# Changes to a minibinder against the bacterial S23 ribosomal protein

The target is the bacterial S23 ribosomal protein: MTEITDFKDLRIWQKGMDIAKECYFLTKKFPKDELYGMVQQIRRSASSIPANIAEGYGRRTTGEYRRFLSIAQGSVNELQTHLLLAEAVGLCDYEEIKPLITELQSETRMIITLIKKLS

The starting minibinder is: SAEERARRDARTVVRLFGLLLRVDGVRARIAAGEDTPETRAEDARLVAEFRRTAAGLESPRARRDFQILLAPA

Predicted starting complex, target first:
């Protein structure tokens, strides 16, 4: 079976790390009463993107790799929803999340492309 | 081998994100008023394990990124 050691795997992982860092910075500005709510949801879904890419990269089969990439894609979608909700309820401005939304869309395209390549 | 080191780093990254979420949880408890010797000790233990685990990463960029993520609020 072909081993998955493509440098593009590192790019989607690094983009996931960058997204996670920006979400941690963004949520540091949120009010304390959101620490158990929106902050936790954003940070959990954001960290899940690079964590699941790394989990899949460390696996020995393409089937397992695809499974973790699919989980990461779900986390991308979840995070995008949380960011839009945070903006809608006034926790942040759209200009603050616009670069993150753009990066999430790029991450989605890269994950989908890799899943198709592994199929 | 380079492949073995990369897989080891991947496992380490997964562990670090788990520790980070646990630190976030303890710090949320402290911020909500549960500021006790027990929660402070748990935070200190998790931070120490996080730093020890991150020091094992082969990638300098990854080490720096996790140091940034751990930084105090």
């Amino acid at each position: 079976m072909t081993e998955i050691t493509d440098f593009k795997d590192l790019r989607i992982w690094q983009k996931g790390m960058d997204i996670a860092k920006e979400c941690y910075f963004l949520t540091k500005k949120f009010p304390k009463d959101e620490l158990y709510g929106m902050v936790q949801q954003i940070r959990r879904s954001a960290s899940s993107i690079p964590a699941n890419i790394a989990e899949g990269y460390g696996r020995r089969t393409t089937g397992e790799y695809r499974r973790f990439l699919s989980i990461a894609q779900g986390s991308v979608n979840e995070l995008q929803t949380h960011l839009l909700l945070a903006e809608a309820v006034g926790l942040c401005d759209y200009e603050e999340i616009k670069p993150l939304i753009t990066e999430l869309q790029s991450e989605t395209r890269m994950i989908i492309t890799l899943i198709k390549k592994l199929s | 081998s380079a492949e073995e080191r990369a897989r080891r780093d991947a496992r380490t990254v997964v562990r670090l994100f788990g520790l980070l979420l646990r630190v976030d949880g303890v710090r949320a408890r402290i911020a909500a008023g549960e500021d006790t010797p027990e929660t402070r000790a748990e935070d200190a233990r998790l931070v120490a394990e996080f730093r020890r685990t991150a020091a094992g990463l082969e990638s300098p960029r990854a080490r720096r990124d996790f140091q940034i993520l751990l930084a105090p609020a």

Nothing here is measured in a lab: the structures and the effect of each change are all computed predictions.

## Round 1: Asp24→Ala

Asp24, on the binder's first helix, lies against target Tyr24, hydrogen-bonds to it and forms a salt bridge with target Arg43. With Asp24→Ala, the binder is predicted to hold the target far more loosely than the starting design, our reference. The model no longer places it with confidence. Alanine can make neither polar interaction, so the carboxylate probably anchors this part of the helix. Aspartate stays.

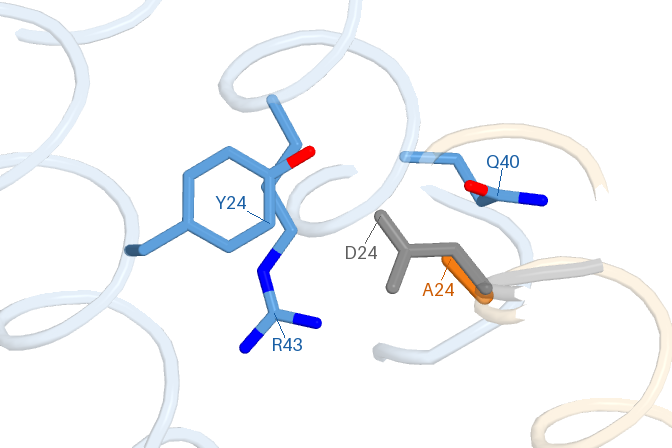
Asp24→Ala, with the old side chain in gray, the new one in orange, and target Tyr24, Gln40 and Arg43 in blue. These views use one predicted model apiece and draw its polar contacts as dashes; the text goes by what most predictions agree on, which may be fewer bonds.

## Round 2: Phe66→Ala

Phe66, on the binder's third helix, rests against target Met17. The Phe66→Ala variant is computed to be much looser than the reference and is set aside. No reliable docking emerges. An aromatic ring makes a good partner for methionine, and cutting it back to a methyl group plausibly leaves a cavity.

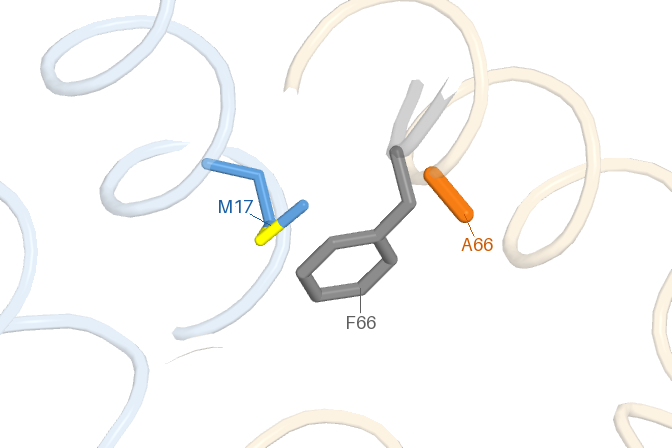
Phe66→Ala overlaid on the reference pose, with target Met17.

## Round 3: Val13→Ser

Binder Val13, in the first helix, touches target Trp13 and Ala54. The predicted interaction suffers with Val13→Ser, so valine is kept.

The binder shifts, and the serine lies against target Met17. Binder Ala10 trades target Ala54 for Trp13, binder Val14 trades target Glu55 for Ala51, and binder Phe17 trades target Pro50 for Ala20. Valine's branched, nonpolar side chain seems to seat the helix in a way that a small hydroxyl-bearing one cannot.

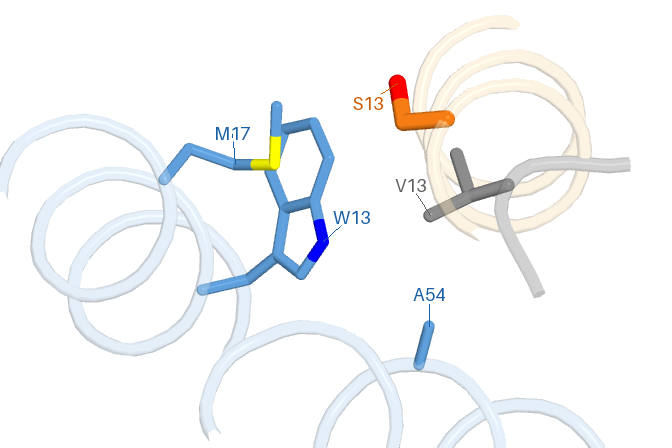
Val13→Ser, with target Trp13, Met17 and Ala54.

## Round 4: Phe66→Lys

This change replaces the binder ring beside target Met17 with a long, positively charged chain. In the prediction, Phe66→Lys is strongly affinity-reducing, and it is dropped. The complex has no dependable geometry to inspect. Since alanine also fares badly, I suspect that the site needs nonpolar bulk, for which lysine's length is no substitute.

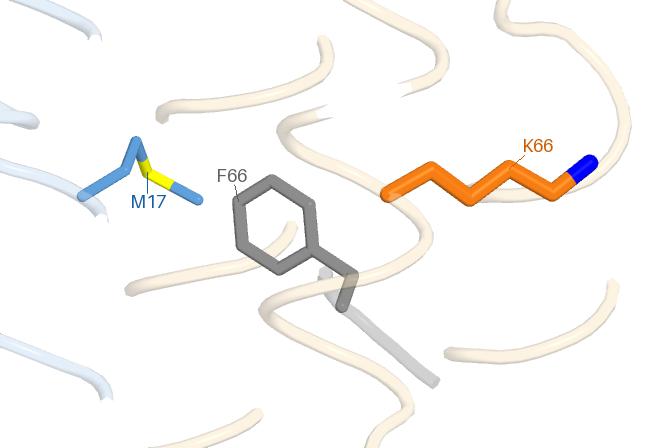
Phe66→Lys superimposed on the reference pose, beside target Met17.

## Round 5: Leu69→Asp

Leu69, a turn further along the binder's third helix, contacts target Lys21 and Tyr24. Leu69→Asp is expected to impair binding severely, and the reference stands. The variant's placement is uncertain. Leucine suits the tyrosine ring and the aliphatic stem of the lysine, whereas a short carboxylate would probably give up its water without reaching the lysine's charged tip.

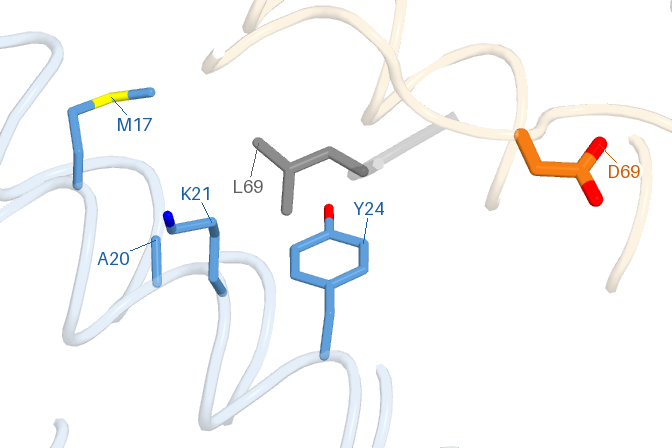
Leu69→Asp laid over the reference pose, with target Met17, Ala20, Lys21 and Tyr24.

## Round 6: Arg61→Ile

Binder Arg61, early in the third helix, leans on target Gln14. By the model's account, Arg61→Ile leaves the binder holding the target much less tightly, so arginine remains. No convincing bound arrangement is found, and the old contact alone hardly explains so large a loss. A short, β-branched hydrophobe may suit neither the polar glutamine nor the helix.

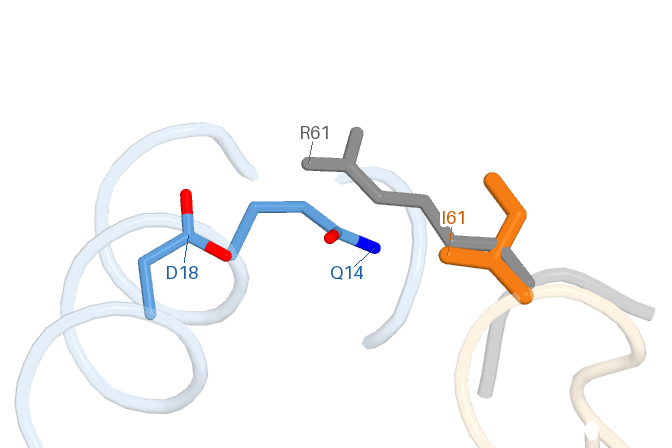
Arg61→Ile, with target Gln14 and Asp18.

## Round 7: Ala6→Tyr

Ala6, near the start of the binder's first helix, sits against target Tyr57. With Ala6→Tyr, predicted binding is far looser, and the change is discarded.

The tyrosine meets target Ile4 instead. Further along, binder Val13, Val14 and Phe17 lose target Ala54, Glu55 and Ala51, respectively. The ring is probably too large for alanine's place and disturbs the seating of the helix over several turns.

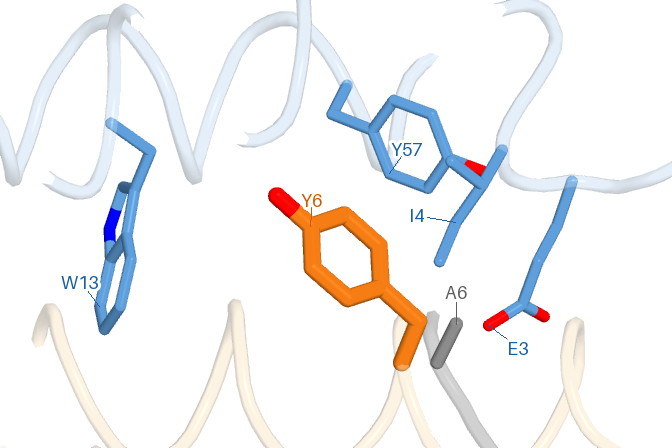
Ala6→Tyr, with target Glu3, Ile4, Trp13 and Tyr57.

## Round 8: Glu58→Ser

Glu58 lies in the binder loop before the third helix and has no consistent contact with the target. The Glu58→Ser variant is predicted to be tighter than the reference and takes its place.

The serine only grazes target Lys8. Elsewhere, binder Pro72 gains contact with target Phe25, while a backbone hydrogen bond between binder Ala28 and target Tyr36 disappears. These contacts do not clearly explain the gain, though serine may let the loop and the following helix settle more favorably.

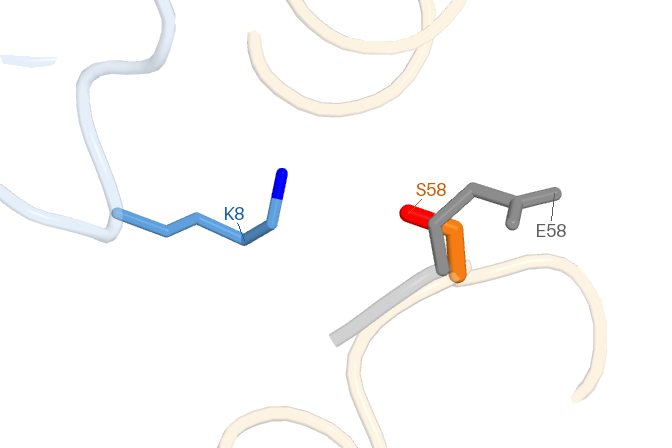
Glu58→Ser, with target Lys8.

## Round 9: Ala62→Val

Binder Ala62, in the third helix, just brushes target Lys8 and Trp13. The modelled interaction suffers badly with Ala62→Val, and alanine is retained.

Valine does make firmer contact with target Trp13, but binder Ala6 loses target Asp6, and binder Asp9 loses both target Phe7 and its salt bridge to target Lys8. The added bulk may act as a wedge, gaining a local contact while parting the first helix from the target's N-terminal segment.

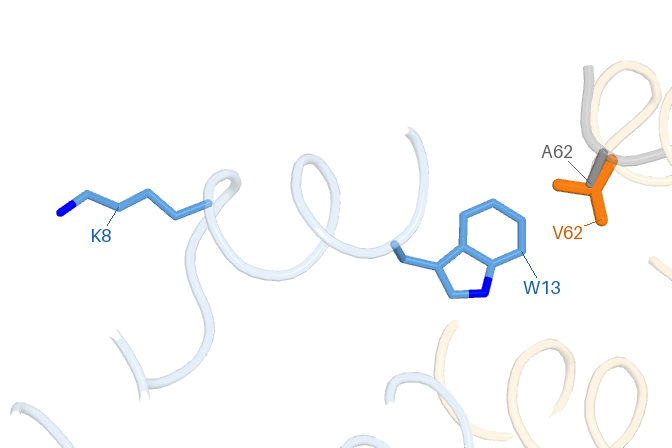
Ala62→Val, with target Lys8 and Trp13.

## Round 10: Ala10→Lys

Ala10, in the binder's first helix, nestles against target Phe7 and Ala54. Ala10→Lys sharply reduces the computed affinity and is not carried forward. The model cannot settle on a complex. There is probably little room here for more than a methyl group, and these nonpolar neighbors offer nothing to a charge.

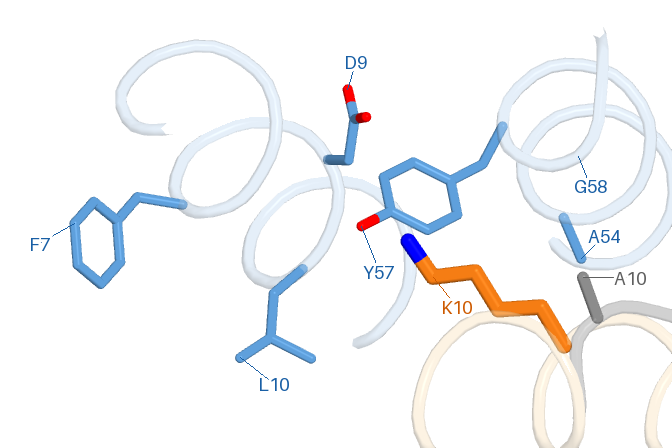
Ala10→Lys, with target residues including Phe7, Leu10, Ala54 and Tyr57.

## Round 11: Leu21→Val

Binder Leu21, in the first helix, lies along target Arg44. Leu21→Val is predicted to impair binding greatly, so leucine stays.

Valine makes only glancing contact with target Arg44 and Ser47. The packing of binder Asp24 against target Tyr24 is lost, as is that of binder Pro72 against target Phe25. Leucine and valine are both hydrophobic, so the likely difference is reach, perhaps compounded by valine's lower preference for helices.

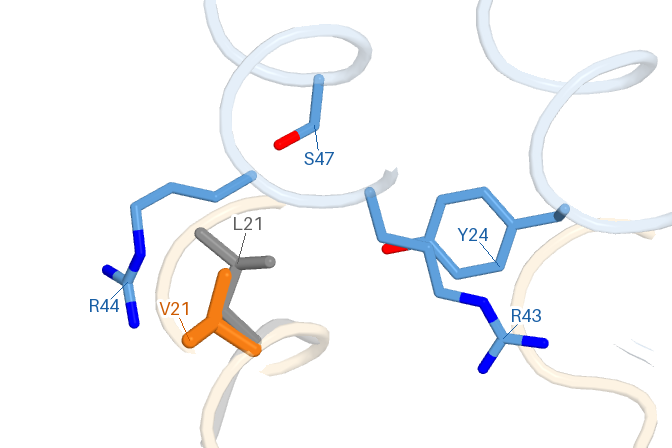
Leu21→Val, with target Tyr24, Arg43, Arg44 and Ser47.

## Round 12: Ala6→Arg

In the current reference, binder Ala6 touches target Asp6 as well as Tyr57. Ala6→Arg is expected to leave the binder much less tightly bound, and it is set aside.

The arginine skims target Asp6 without forming a salt bridge, the Tyr57 contact goes, and binder Pro72 comes away from target Phe25. Taken with the tyrosine result, this suggests that small size matters more here than an opportunity to pair charges.

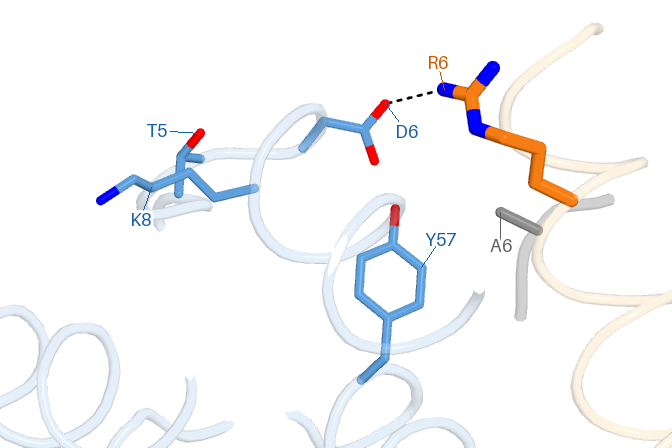
Ala6→Arg, with target Thr5, Asp6, Lys8 and Tyr57.

## Round 13: Pro72→Leu

Pro72, at the end of the binder's third helix, touches target Phe25 and makes a backbone hydrogen bond to target Lys28. With Pro72→Leu, the binder is predicted to hold the target far more tightly. This design, which also carries Ser58, becomes the reference.

Leucine lies against both Tyr24 and Phe25 of the target. The Lys28 hydrogen bond goes, along with the packing of binder Arg29 against target Tyr36 and of binder Ile68 against target Phe25. Covering the aromatic pair apparently outweighs those losses, and removing proline may also steady the last helical turn.

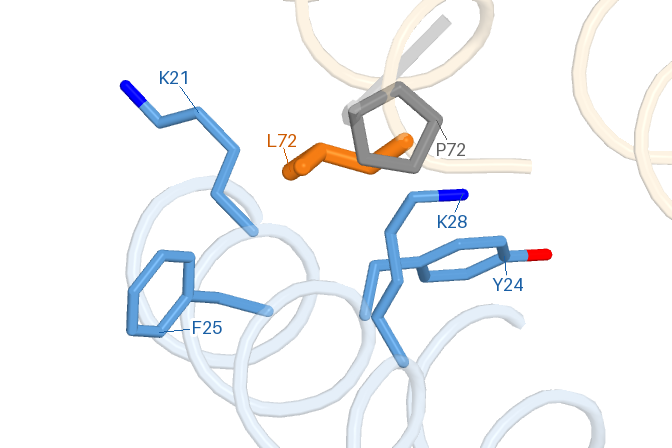
Pro72→Leu, with target Lys21, Tyr24, Phe25 and Lys28.

## Round 14: Phe66→Glu

Binder Phe66 still rests on target Met17, and this change puts a negative charge there. The Phe66→Glu variant is computed to be far looser than the reference and is dropped. It has no trustworthy bound position. Small, positive and negative replacements all do poorly, which points to loss of the hydrophobic ring as the common cause, whether at the interface or in the binder's own packing.

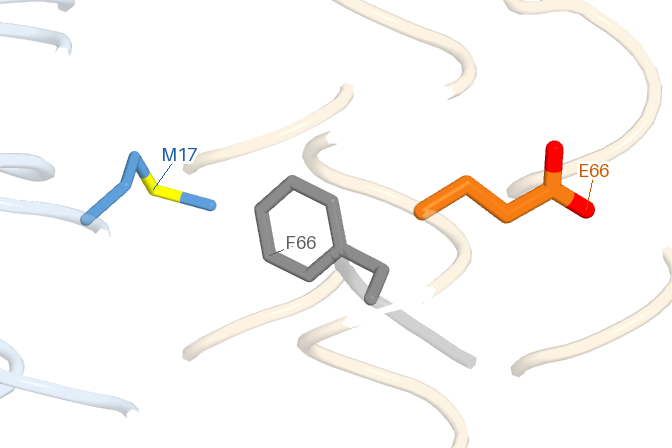
Phe66→Glu overlaid on the reference pose, next to target Met17.

## Round 15: Asp9→Val

Binder Asp9, in the first helix, contacts target Phe7 and Lys8 and forms a salt bridge with the lysine. The predicted interaction suffers heavily with Asp9→Val, so aspartate is kept.

Valine finds no lasting partner. Binder Ala6 also loses target Asp6, and binder Ala10 and Val13 both lose target Phe7. The charge pair probably holds the target's N-terminal segment where the neighboring side chains can reach it.

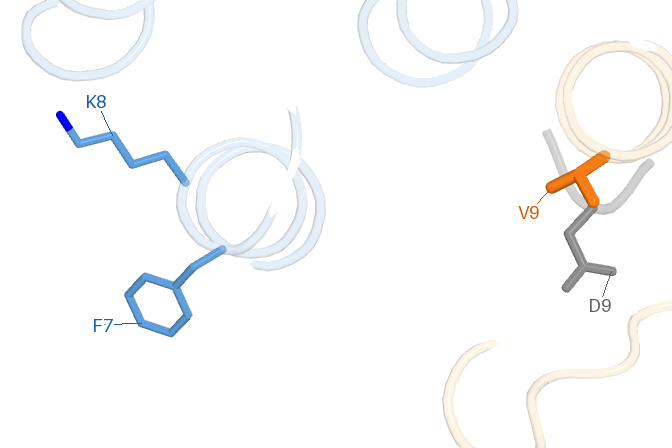
Asp9→Val, with target Phe7 and Lys8.

## Round 16: Leu72→Lys

Binder Leu72 covers target Tyr24 and Phe25. Leu72→Lys is modelled as strongly affinity-reducing, and leucine remains. The variant cannot be docked with any certainty. Lysine is also comfortable in a helix, so leucine's value likely goes beyond replacing proline: its branched, nonpolar end suits the rings, whereas a positive charge may be repelled by target Lys21 and Lys28.

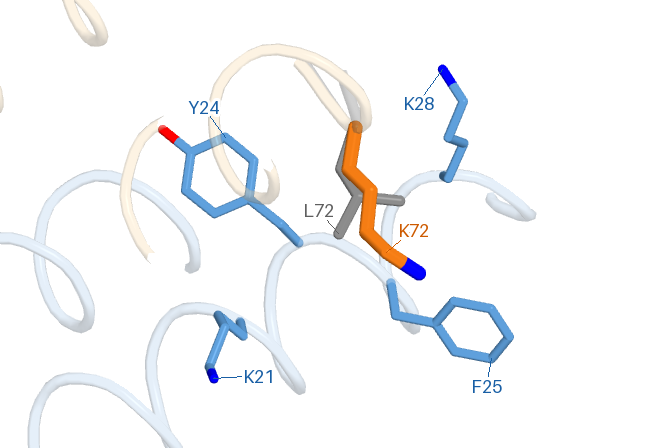
Leu72→Lys superimposed on the reference pose, with target Lys21, Tyr24, Phe25 and Lys28.

## The final design and what the target wants

The best design carries Glu58→Ser/Pro72→Leu. It is predicted to bind far better than the start, and its interface is modelled with confidence.

Its sequence is: SAEERARRDARTVVRLFGLLLRVDGVRARIAAGEDTPETRAEDARLVAEFRRTAAGLSSPRARRDFQILLALA

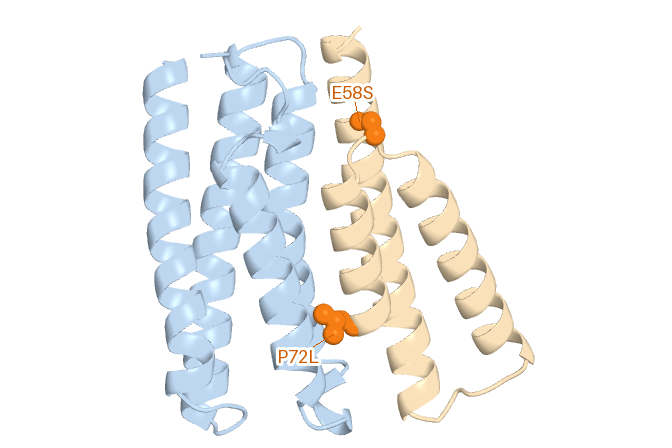
The whole final complex, with the target in pale blue, the binder in pale orange and the side chains from Glu58→Ser/Pro72→Leu as orange spheres.

The predictions favor a binder that lays two helices against this target with closely matched side-chain sizes. The first helix wants small residues at positions 6 and 10, where alanines fit against target Tyr57, Phe7 and Ala54. It then wants a nonpolar valine at 13 against target Trp13, and leucine's reach at 21 against target Arg44. Binder Phe17 spans target Met17, Ser47, Pro50 and Ala51, although no change tests its importance. Acidic residues flank this stretch, with binder Asp9 pairing with target Lys8 and binder Asp24 with target Arg43 and Tyr24.

On the third helix, the predictions favor large hydrophobes: Phe66 over target Met17, Leu69 against target Lys21 and Tyr24, and Leu72 across target Tyr24 and Phe25. They also prefer arginine to isoleucine at binder position 61, alanine to valine at 62, and serine to glutamate at 58 in the preceding loop.

The changes to avoid, by these predictions, are adding bulk at binder positions 6, 10 and 62, putting charge at 66, 69 or 72, trimming the hydrophobes at 13, 21 or 66, and removing the carboxylate at 9 or 24.